Interviewer: What surface does this minibinder cover on its target, a transcobalamin-like C-terminal domain-containing protein from Aspidochirotida?

The target is: MATEDAVVLFTLEVVDLVHGGAPVTYNDVAVKGENLYHAMCQLEAKPGSNFTFQSLLTSYGHYITVINGLSKDDANDNYWTIRIGNLDHWAPVGVDEFYPKQGDKYIFAFTHIKGEHANTVKM

The starting binder is: MSKEELRELLRRYARVERIEVDGEERYKIEVRGQGFVVSSFAEVIEILFIVNGLSTDPEEIESYDESDFLD

A model of the two together, with the target as the first chain:
Amino acid sequence: MATEDAVVLFTLEVVDLVHGGAPVTYNDVAVKGENLYHAMCQLEAKPGSNFTFQSLLTSYGHYITVINGLSKDDANDNYWTIRIGNLDHWAPVGVDEFYPKQGDKYIFAFTHIKGEHANTVKM
Amino acid sequence: MSKEELRELLRRYARVERIEVDGEERYKIEVRGQGFVVSSFAEVIEILFIVNGLSTDPEEIESYDESDFLD
Repeated sequence: MATEDAVVLFTLEVVDLVHGGAPVTYNDVAVKGENLYHAMCQLEAKPGSNFTFQSLLTSYGHYITVINGLSKDDANDNYWTIRIGNLDHWAPVGVDEFYPKQGDKYIFAFTHIKGEHANTVKM
Repeated sequence: MSKEELRELLRRYARVERIEVDGEERYKIEVRGQGFVVSSFAEVIEILFIVNGLSTDPEEIESYDESDFLD
């Protein structure tokens, strides 16, 4: 019987859309009743995962600055973004307000984003 | 900072949208590729400053009037 919180298994993908290369995929990432930020902390702590990240703490959640050693780049407007299922669907909230669902796929995509003239959300 | 400087910072680095969550007005800010949902314009400015590496002075942040920046 599902009592409190069931373990959720999801797929996390990390892709560098700026420099290219194959996505790095983490299958069956487990979390129990926690948000994506906590799932990332647990994945980072898991022996052998080779997943690392850094963030800035705000009163309203964490802003992800580095994944797997690749830092945001203010000079070139390259930043980590969060996608749901595929690269066309941008997450509306950050990692602290995002609760993974069983069987879903979430993508951290390193993306070139210029101001209003270079907005990549638009098709 | 001046109103002109803040307008430029918002225009270049952020997208701000008023939204309604459970009947209450909220603000969705997307800043440098990541989004947050907050309850006031002051909170929008605070996130904008933190993500851009700027100091956050509550008196300054509270001084900005939303009507000068958002349609």

Designer: It covers tyrosine-rich strands and neighboring loops, including the target's Tyr60, Tyr63 and Tyr79, mainly using its third strand, the preceding loop and its second helix. All structures and outcomes here are computed, with no experimental confirmation.

Interviewer: Is binding better or worse after changing the binder's phenylalanine 36 to tyrosine, glutamate 43 to aspartate and glutamate 46 to arginine?

Designer: Worse, the prediction says. On the third strand, Phe36 packs against the target's Gly61, His62 and Tyr63; tyrosine trades that for a hydrogen bond to the His62 backbone. Both second-helix substitutions still reach the target's Tyr60, so lost packing is the likelier cause.

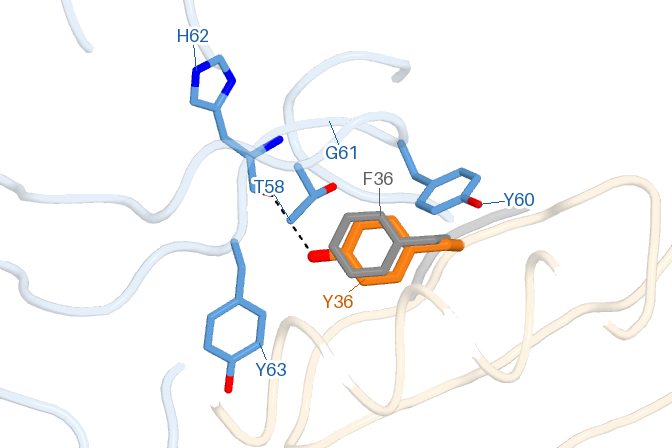
Phenylalanine 36 to tyrosine near the target's Gly61, His62 and Tyr63, with the old side chain gray, the new orange and target residues blue. Dashes in these pictures mark polar contacts in a single prediction; the text counts only contacts that most of the models share.

Interviewer: Do phenylalanine 36 to leucine and glutamate 46 to aspartate increase binding, decrease it or leave it unchanged?

Designer: A large predicted decrease. Asp46 preserves the contacts with the target's Tyr60, but Leu36 leaves His62 and Tyr63. The binder's Arg32 also switches its salt bridge from the target's Asp74 to Asp77, suggesting wider disturbance.

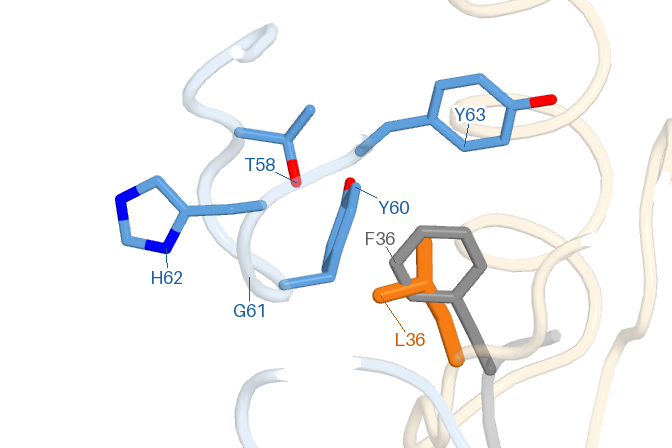
Phenylalanine 36 to leucine beside the target's Tyr60, Gly61 and Tyr63.

Interviewer: Gain, loss or no change from arginine 12 to tryptophan, valine 31 to isoleucine and arginine 32 to phenylalanine?

Designer: A large predicted loss. From its loop, Arg32 hydrogen bonds to the target's Tyr63 and Tyr79 and pairs with Asp74; phenylalanine only rests against Tyr79. That probably outweighs Trp12's new packing from the first helix. Position 31 grazes the target either way.

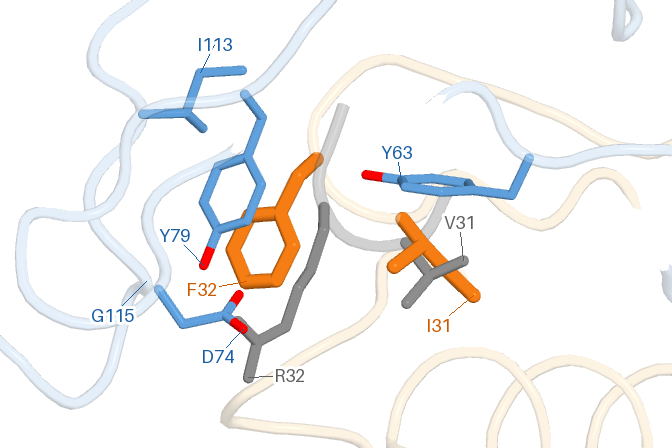
Arginine 32 to phenylalanine and valine 31 to isoleucine near the target's Tyr63, Asp74 and Tyr79.

Interviewer: Should I worry about arginine 15 to tyrosine, phenylalanine 36 to methionine and glutamate 46 to glutamine?

Designer: Yes, predicted binding worsens greatly. First-strand position 15 still touches the target's Asn119. Met36 trades the target's Gly61 for Tyr60, and Gln46 leaves Tyr60 to bond with Ser59. A flexible chain may replace a flat ring poorly, though the causes are entangled.

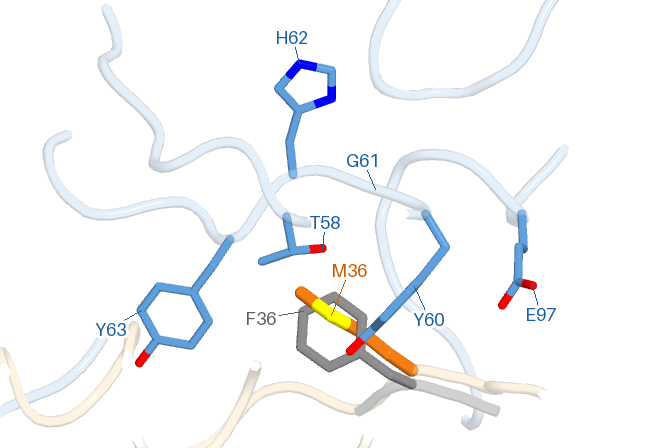
Phenylalanine 36 to methionine near the target's Tyr60, His62 and Tyr63.

Interviewer: Is threonine 56 to valine enhancing, neutral or detrimental?

Designer: Neutral in the prediction. Neither side chain at this loop position makes lasting contact with the target. The starting design remains the running best.

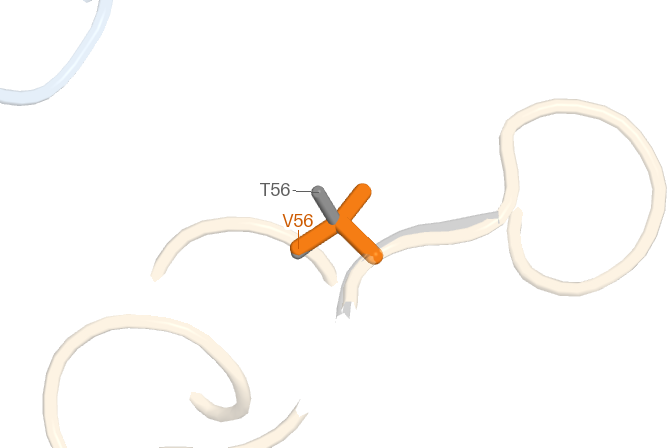
Threonine 56 to valine, with no target residue close enough to draw.

Interviewer: Better or worse with glutamine 34 to tyrosine, glycine 35 to threonine and glutamate 43 to valine?

Designer: Far worse, with no reliable binding position predicted. Originally, third-strand Gln34 hydrogen bonds to the target's backbone at Ile64 and Trp80, and Gly35 bonds backbone to backbone with Gly94. Bulkier residues may obstruct that close approach.

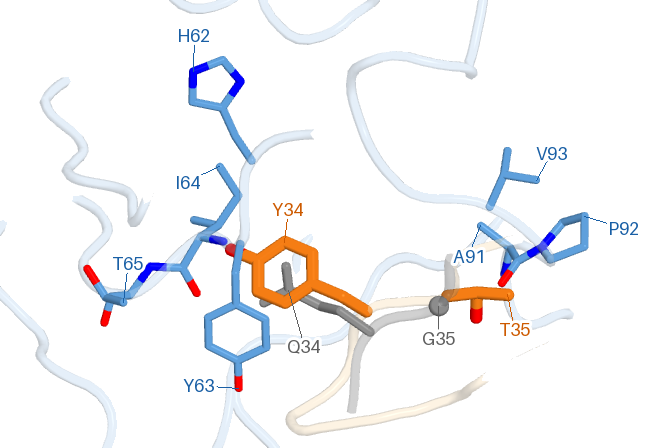
Glutamine 34 to tyrosine and glycine 35 to threonine, overlaid on the earlier pose near the target's Tyr63, Ile64 and Val93.

Interviewer: How would you classify glutamine 34 to histidine with glycine 35 to asparagine?

Designer: Predicted binding decreases sharply, and the placement is again uncertain. Both replacements can hydrogen bond, so polarity alone seems insufficient here. Shape probably matters, although neither substitution is isolated.

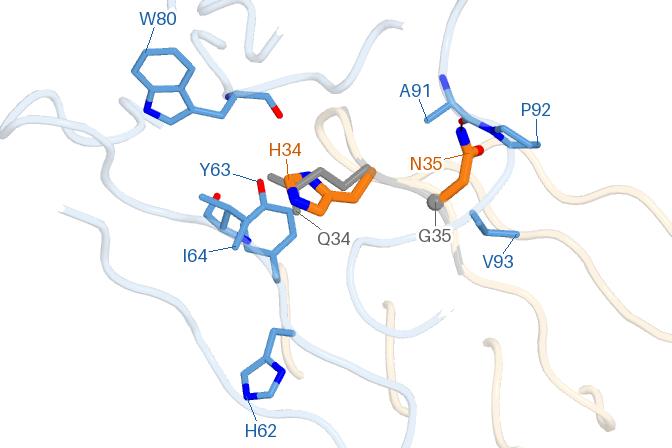
Glutamine 34 to histidine and glycine 35 to asparagine near the target's Ile64, Trp80 and Val93.

Interviewer: Gain or loss from glycine 33 to serine and phenylalanine 36 to serine?

Designer: A large computed loss. Ser33, in the loop, gains packing against the target's Thr81, but Ser36 merely brushes the surface. It is probably too small to replace the ring.

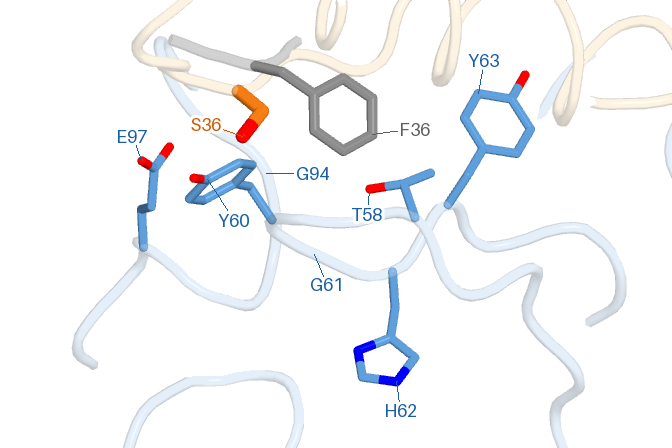
Phenylalanine 36 to serine near the target's Tyr60, Gly94 and Glu97.

Interviewer: Could arginine 12 to asparagine wreck binding?

Designer: No, predicted binding stays about the same. Arginine skims the target's Asp77 and Gly115, and asparagine skims Glu116, so little seems at stake. The substitution is not kept.

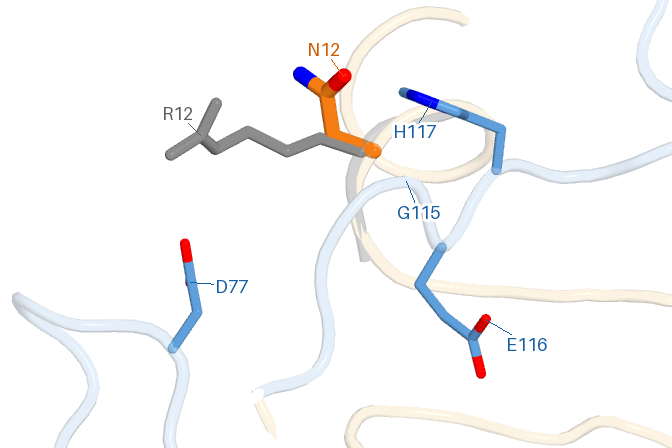
Arginine 12 to asparagine near the target's Asp77, Gly115 and Glu116.

Interviewer: Are phenylalanine 36 to isoleucine and valine 51 to tryptophan enhancing, neutral or detrimental?

Designer: Detrimental, as modelled. Second-helix position 51 still meets the target's Tyr63, but Ile36 reaches only Tyr60. Hydrophobicity alone apparently cannot reproduce the ring's fit.

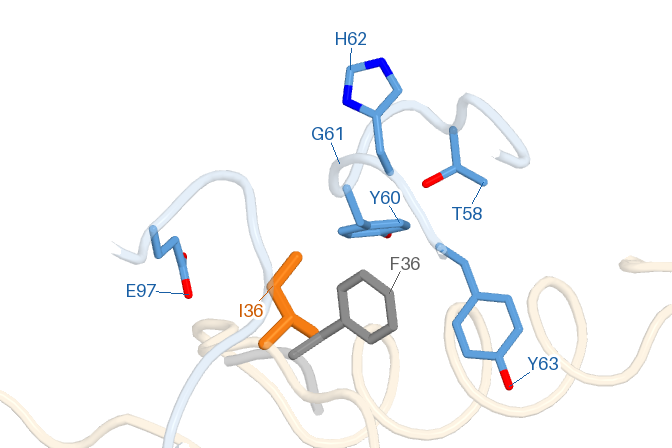
Phenylalanine 36 to isoleucine beside the target's Tyr60, His62 and Tyr63.

Interviewer: Better or worse after arginine 15 to lysine, arginine 32 to leucine and phenylalanine 36 to asparagine?

Designer: Far worse, with no dependable complex predicted. Removing both Arg32's charge and Phe36's ring plausibly costs the binder its anchors.

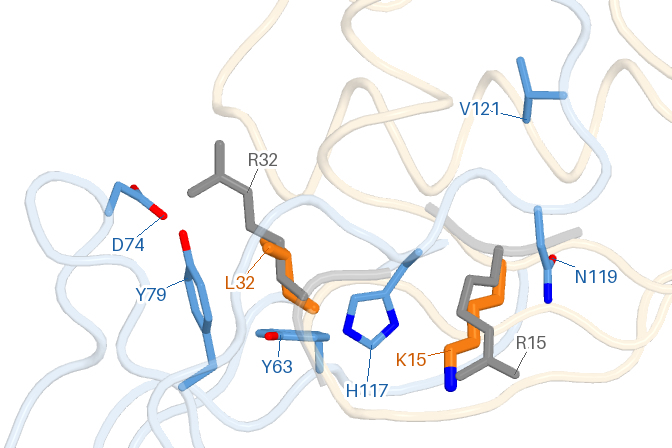
Arginine 32 to leucine and arginine 15 to lysine near the target's Asp74, Tyr79 and Asn119.

Interviewer: Increased, decreased or unchanged binding with arginine 11 to lysine, arginine 15 to glycine and arginine 32 to leucine?

Designer: Greatly decreased in the prediction. Leu32 still packs against the target's Tyr63 and Tyr79, but cannot pair with Asp74 or hydrogen bond to Tyr79. First-helix position 11 loses its salt bridge to the target's Glu116, and position 15 leaves Asn119. Each may contribute.

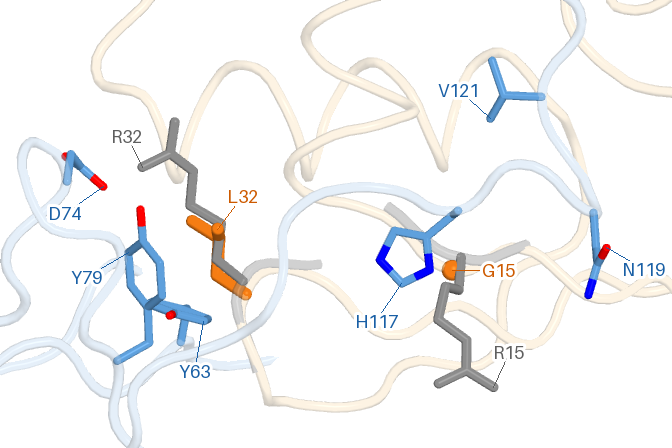
Arginine 32 to leucine and arginine 15 to glycine near the target's Tyr63, Asp74 and Asn119.

Interviewer: Gain, loss or no change from glycine 35 to alanine?

Designer: A predicted gain, making this candidate the running best. The backbone bond to the target's Gly94 persists, so the contacts don't explain it. A methyl group may steady the strand while remaining small enough to fit.

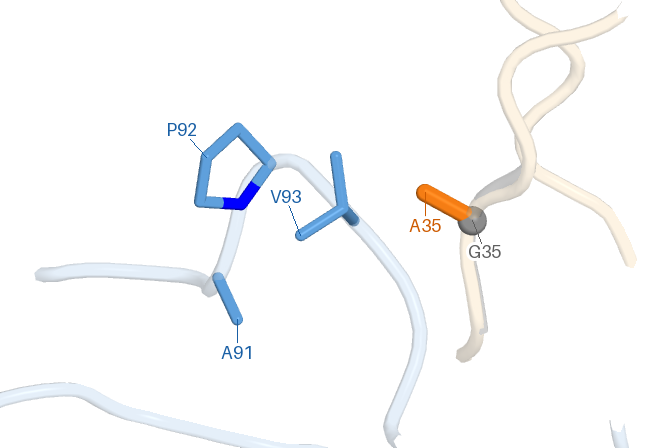
Glycine 35 to alanine beside the target's Ala91, Pro92 and Val93.

Interviewer: Should I worry about phenylalanine 36 to leucine on its own?

Designer: Yes, predicted binding falls steeply. Leucine keeps the target's Gly61 but loses His62 and Tyr63, and the binder's Arg32 again shifts from Asp74 to Asp77. One substitution suffices, suggesting the ring also helps position its neighbors.

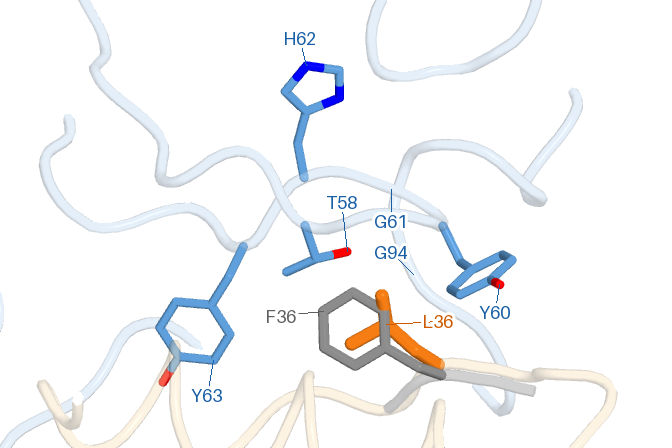
Phenylalanine 36 to leucine near the target's Gly61, His62 and Tyr63.

Interviewer: How do you rate arginine 32 to asparagine with glutamine 34 to leucine?

Designer: Strongly detrimental, with no trustworthy pose predicted. Asparagine lacks the charge to pair with the target's Asp74, and leucine's side chain cannot hydrogen bond to its backbone. Either could be responsible.

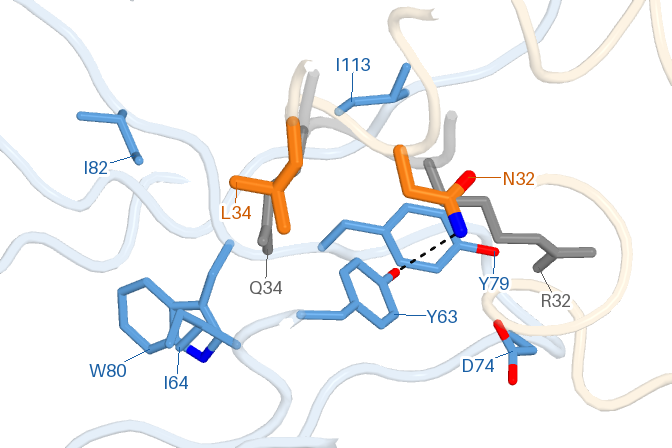
Arginine 32 to asparagine and glutamine 34 to leucine near the target's Ile64, Asp74 and Trp80.

Interviewer: Better or worse with valine 38 to threonine, isoleucine 47 to alanine and leucine 70 to glutamine?

Designer: Far worse, by prediction. Third-strand position 38 and second-helix position 47 still touch the target's Tyr60, and loop position 70 loses only glancing contact. That explains little, though weakened hydrophobic packing is plausible.

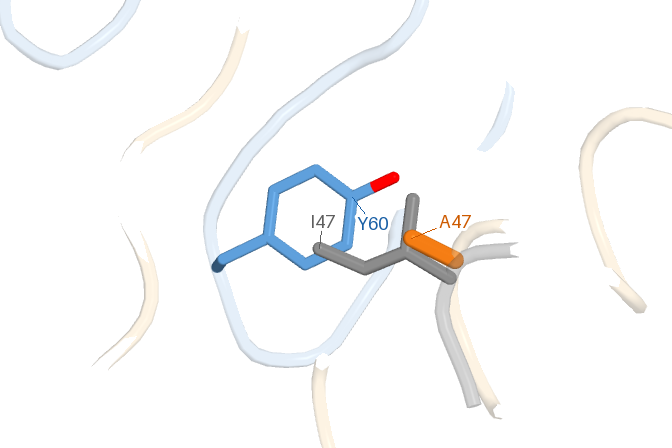
Isoleucine 47 to alanine beside the target's Tyr60.

Interviewer: Increased, decreased or unchanged with glutamate 30 to arginine and glutamate 43 to aspartate?

Designer: Increased in the prediction, and both carry forward. On the second strand, Glu30 makes no stable contact, whereas arginine lies against the target's Trp90 and Glu116 and bonds to the Ala91 backbone. Its long, positive side chain seems suited to those aromatic and acidic neighbors. Asp43 adds a hydrogen bond to the target's Tyr60 as Glu46 loses one, so credit cannot be separated.

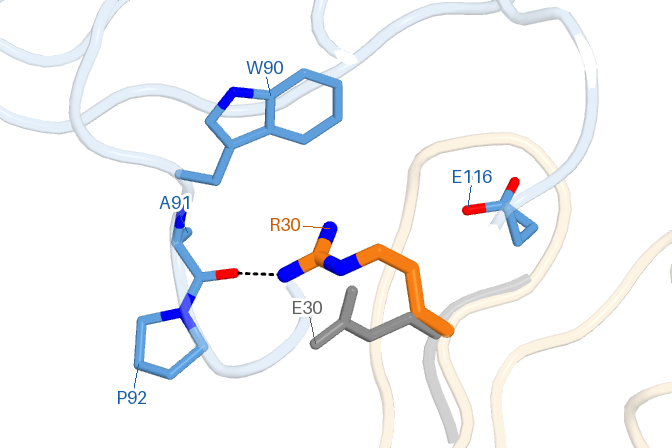
Glutamate 30 to arginine near the target's Trp90, Ala91 and Glu116.

Interviewer: Gain or loss from glutamate 17 to serine, lysine 28 to arginine and serine 39 to proline?

Designer: A predicted gain, and all join the running best. Second-strand Arg28 keeps lysine's packing on the target's Pro92 and adds a hydrogen bond to its backbone. Pro39 trades hydrogen bonds with the target's Tyr60 for packing, perhaps also stiffening its loop. First-strand position 17 stays out of contact. Their individual shares are unknown.

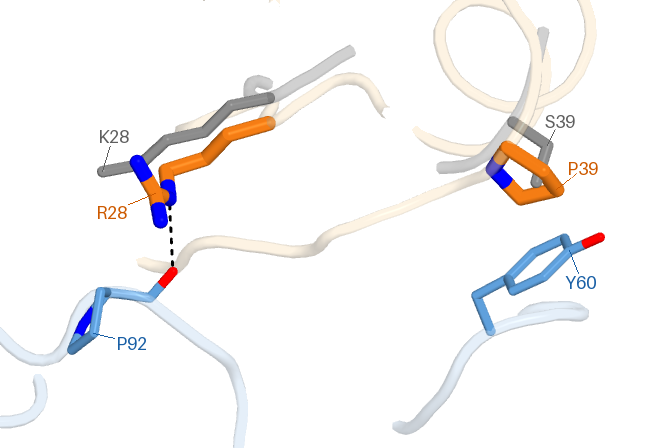
Serine 39 to proline and lysine 28 to arginine beside the target's Tyr60 and Pro92.

Interviewer: Should I worry about arginine 30 to glutamine with glutamate 46 to valine?

Designer: Yes, binding is predicted to worsen. Gln30 touches the target's Glu116 but gives up Trp90 and Ala91, while Val46 loses the hydrogen bond to Ser59. Both losses may matter.

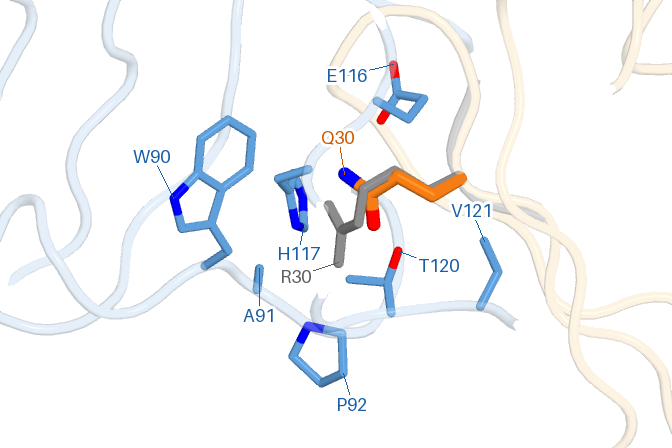
Arginine 30 to glutamine near the target's Trp90, Ala91 and Glu116.

Interviewer: Which candidate is best overall?

Designer: The one carrying Ser17, Arg28, Arg30, Ala35, Pro39 and Asp43. Its modelled interface is confident, and its predicted binding far exceeds the starting design's.

Its sequence is: MSKEELRELLRRYARVSRIEVDGEERYRIRVRGQAFVVPSFADVIEILFIVNGLSTDPEEIESYDESDFLD

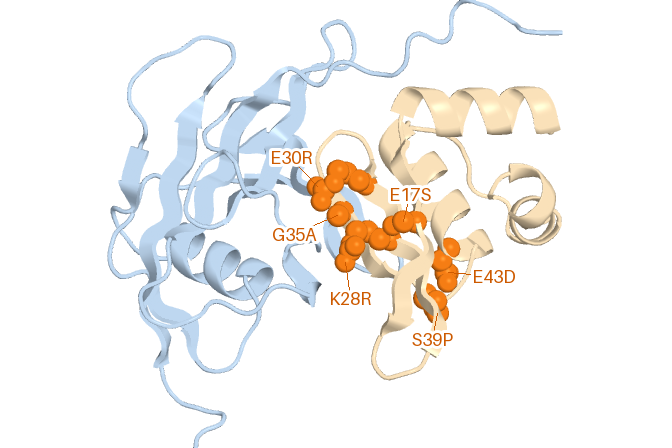
The final complex, with the target pale blue, the binder pale orange and side chains that differ from the start as orange spheres.

Interviewer: What does this target want from a binder?

Designer: The predictions favor a core of Arg32, Gln34 and Phe36: a long positive side chain for the target's Asp74 and Tyr79, an amide for its backbone at Ile64 and Trp80, and a plain aromatic ring over Gly61, His62 and Tyr63. At binder position 35 they favor a small alanine, which finally rests against the target's Val93.

Around that core, they favor arginines at 28 and 30 reaching the target's Trp90 to Pro92 loop, with Asp43 and Glu46 hydrogen bonding to Tyr60 and Ser59. The binder's nonpolar Val38 and Pro39 cover Tyr60, while Ile47, Ile50 and Val51 pack along the adjoining target strands.

They argue against replacing Phe36, removing Arg32's charge or altering Gln34 while crowding position 35. Only leucine at 36 isolates such a loss, so the other warnings rest on combined substitutions.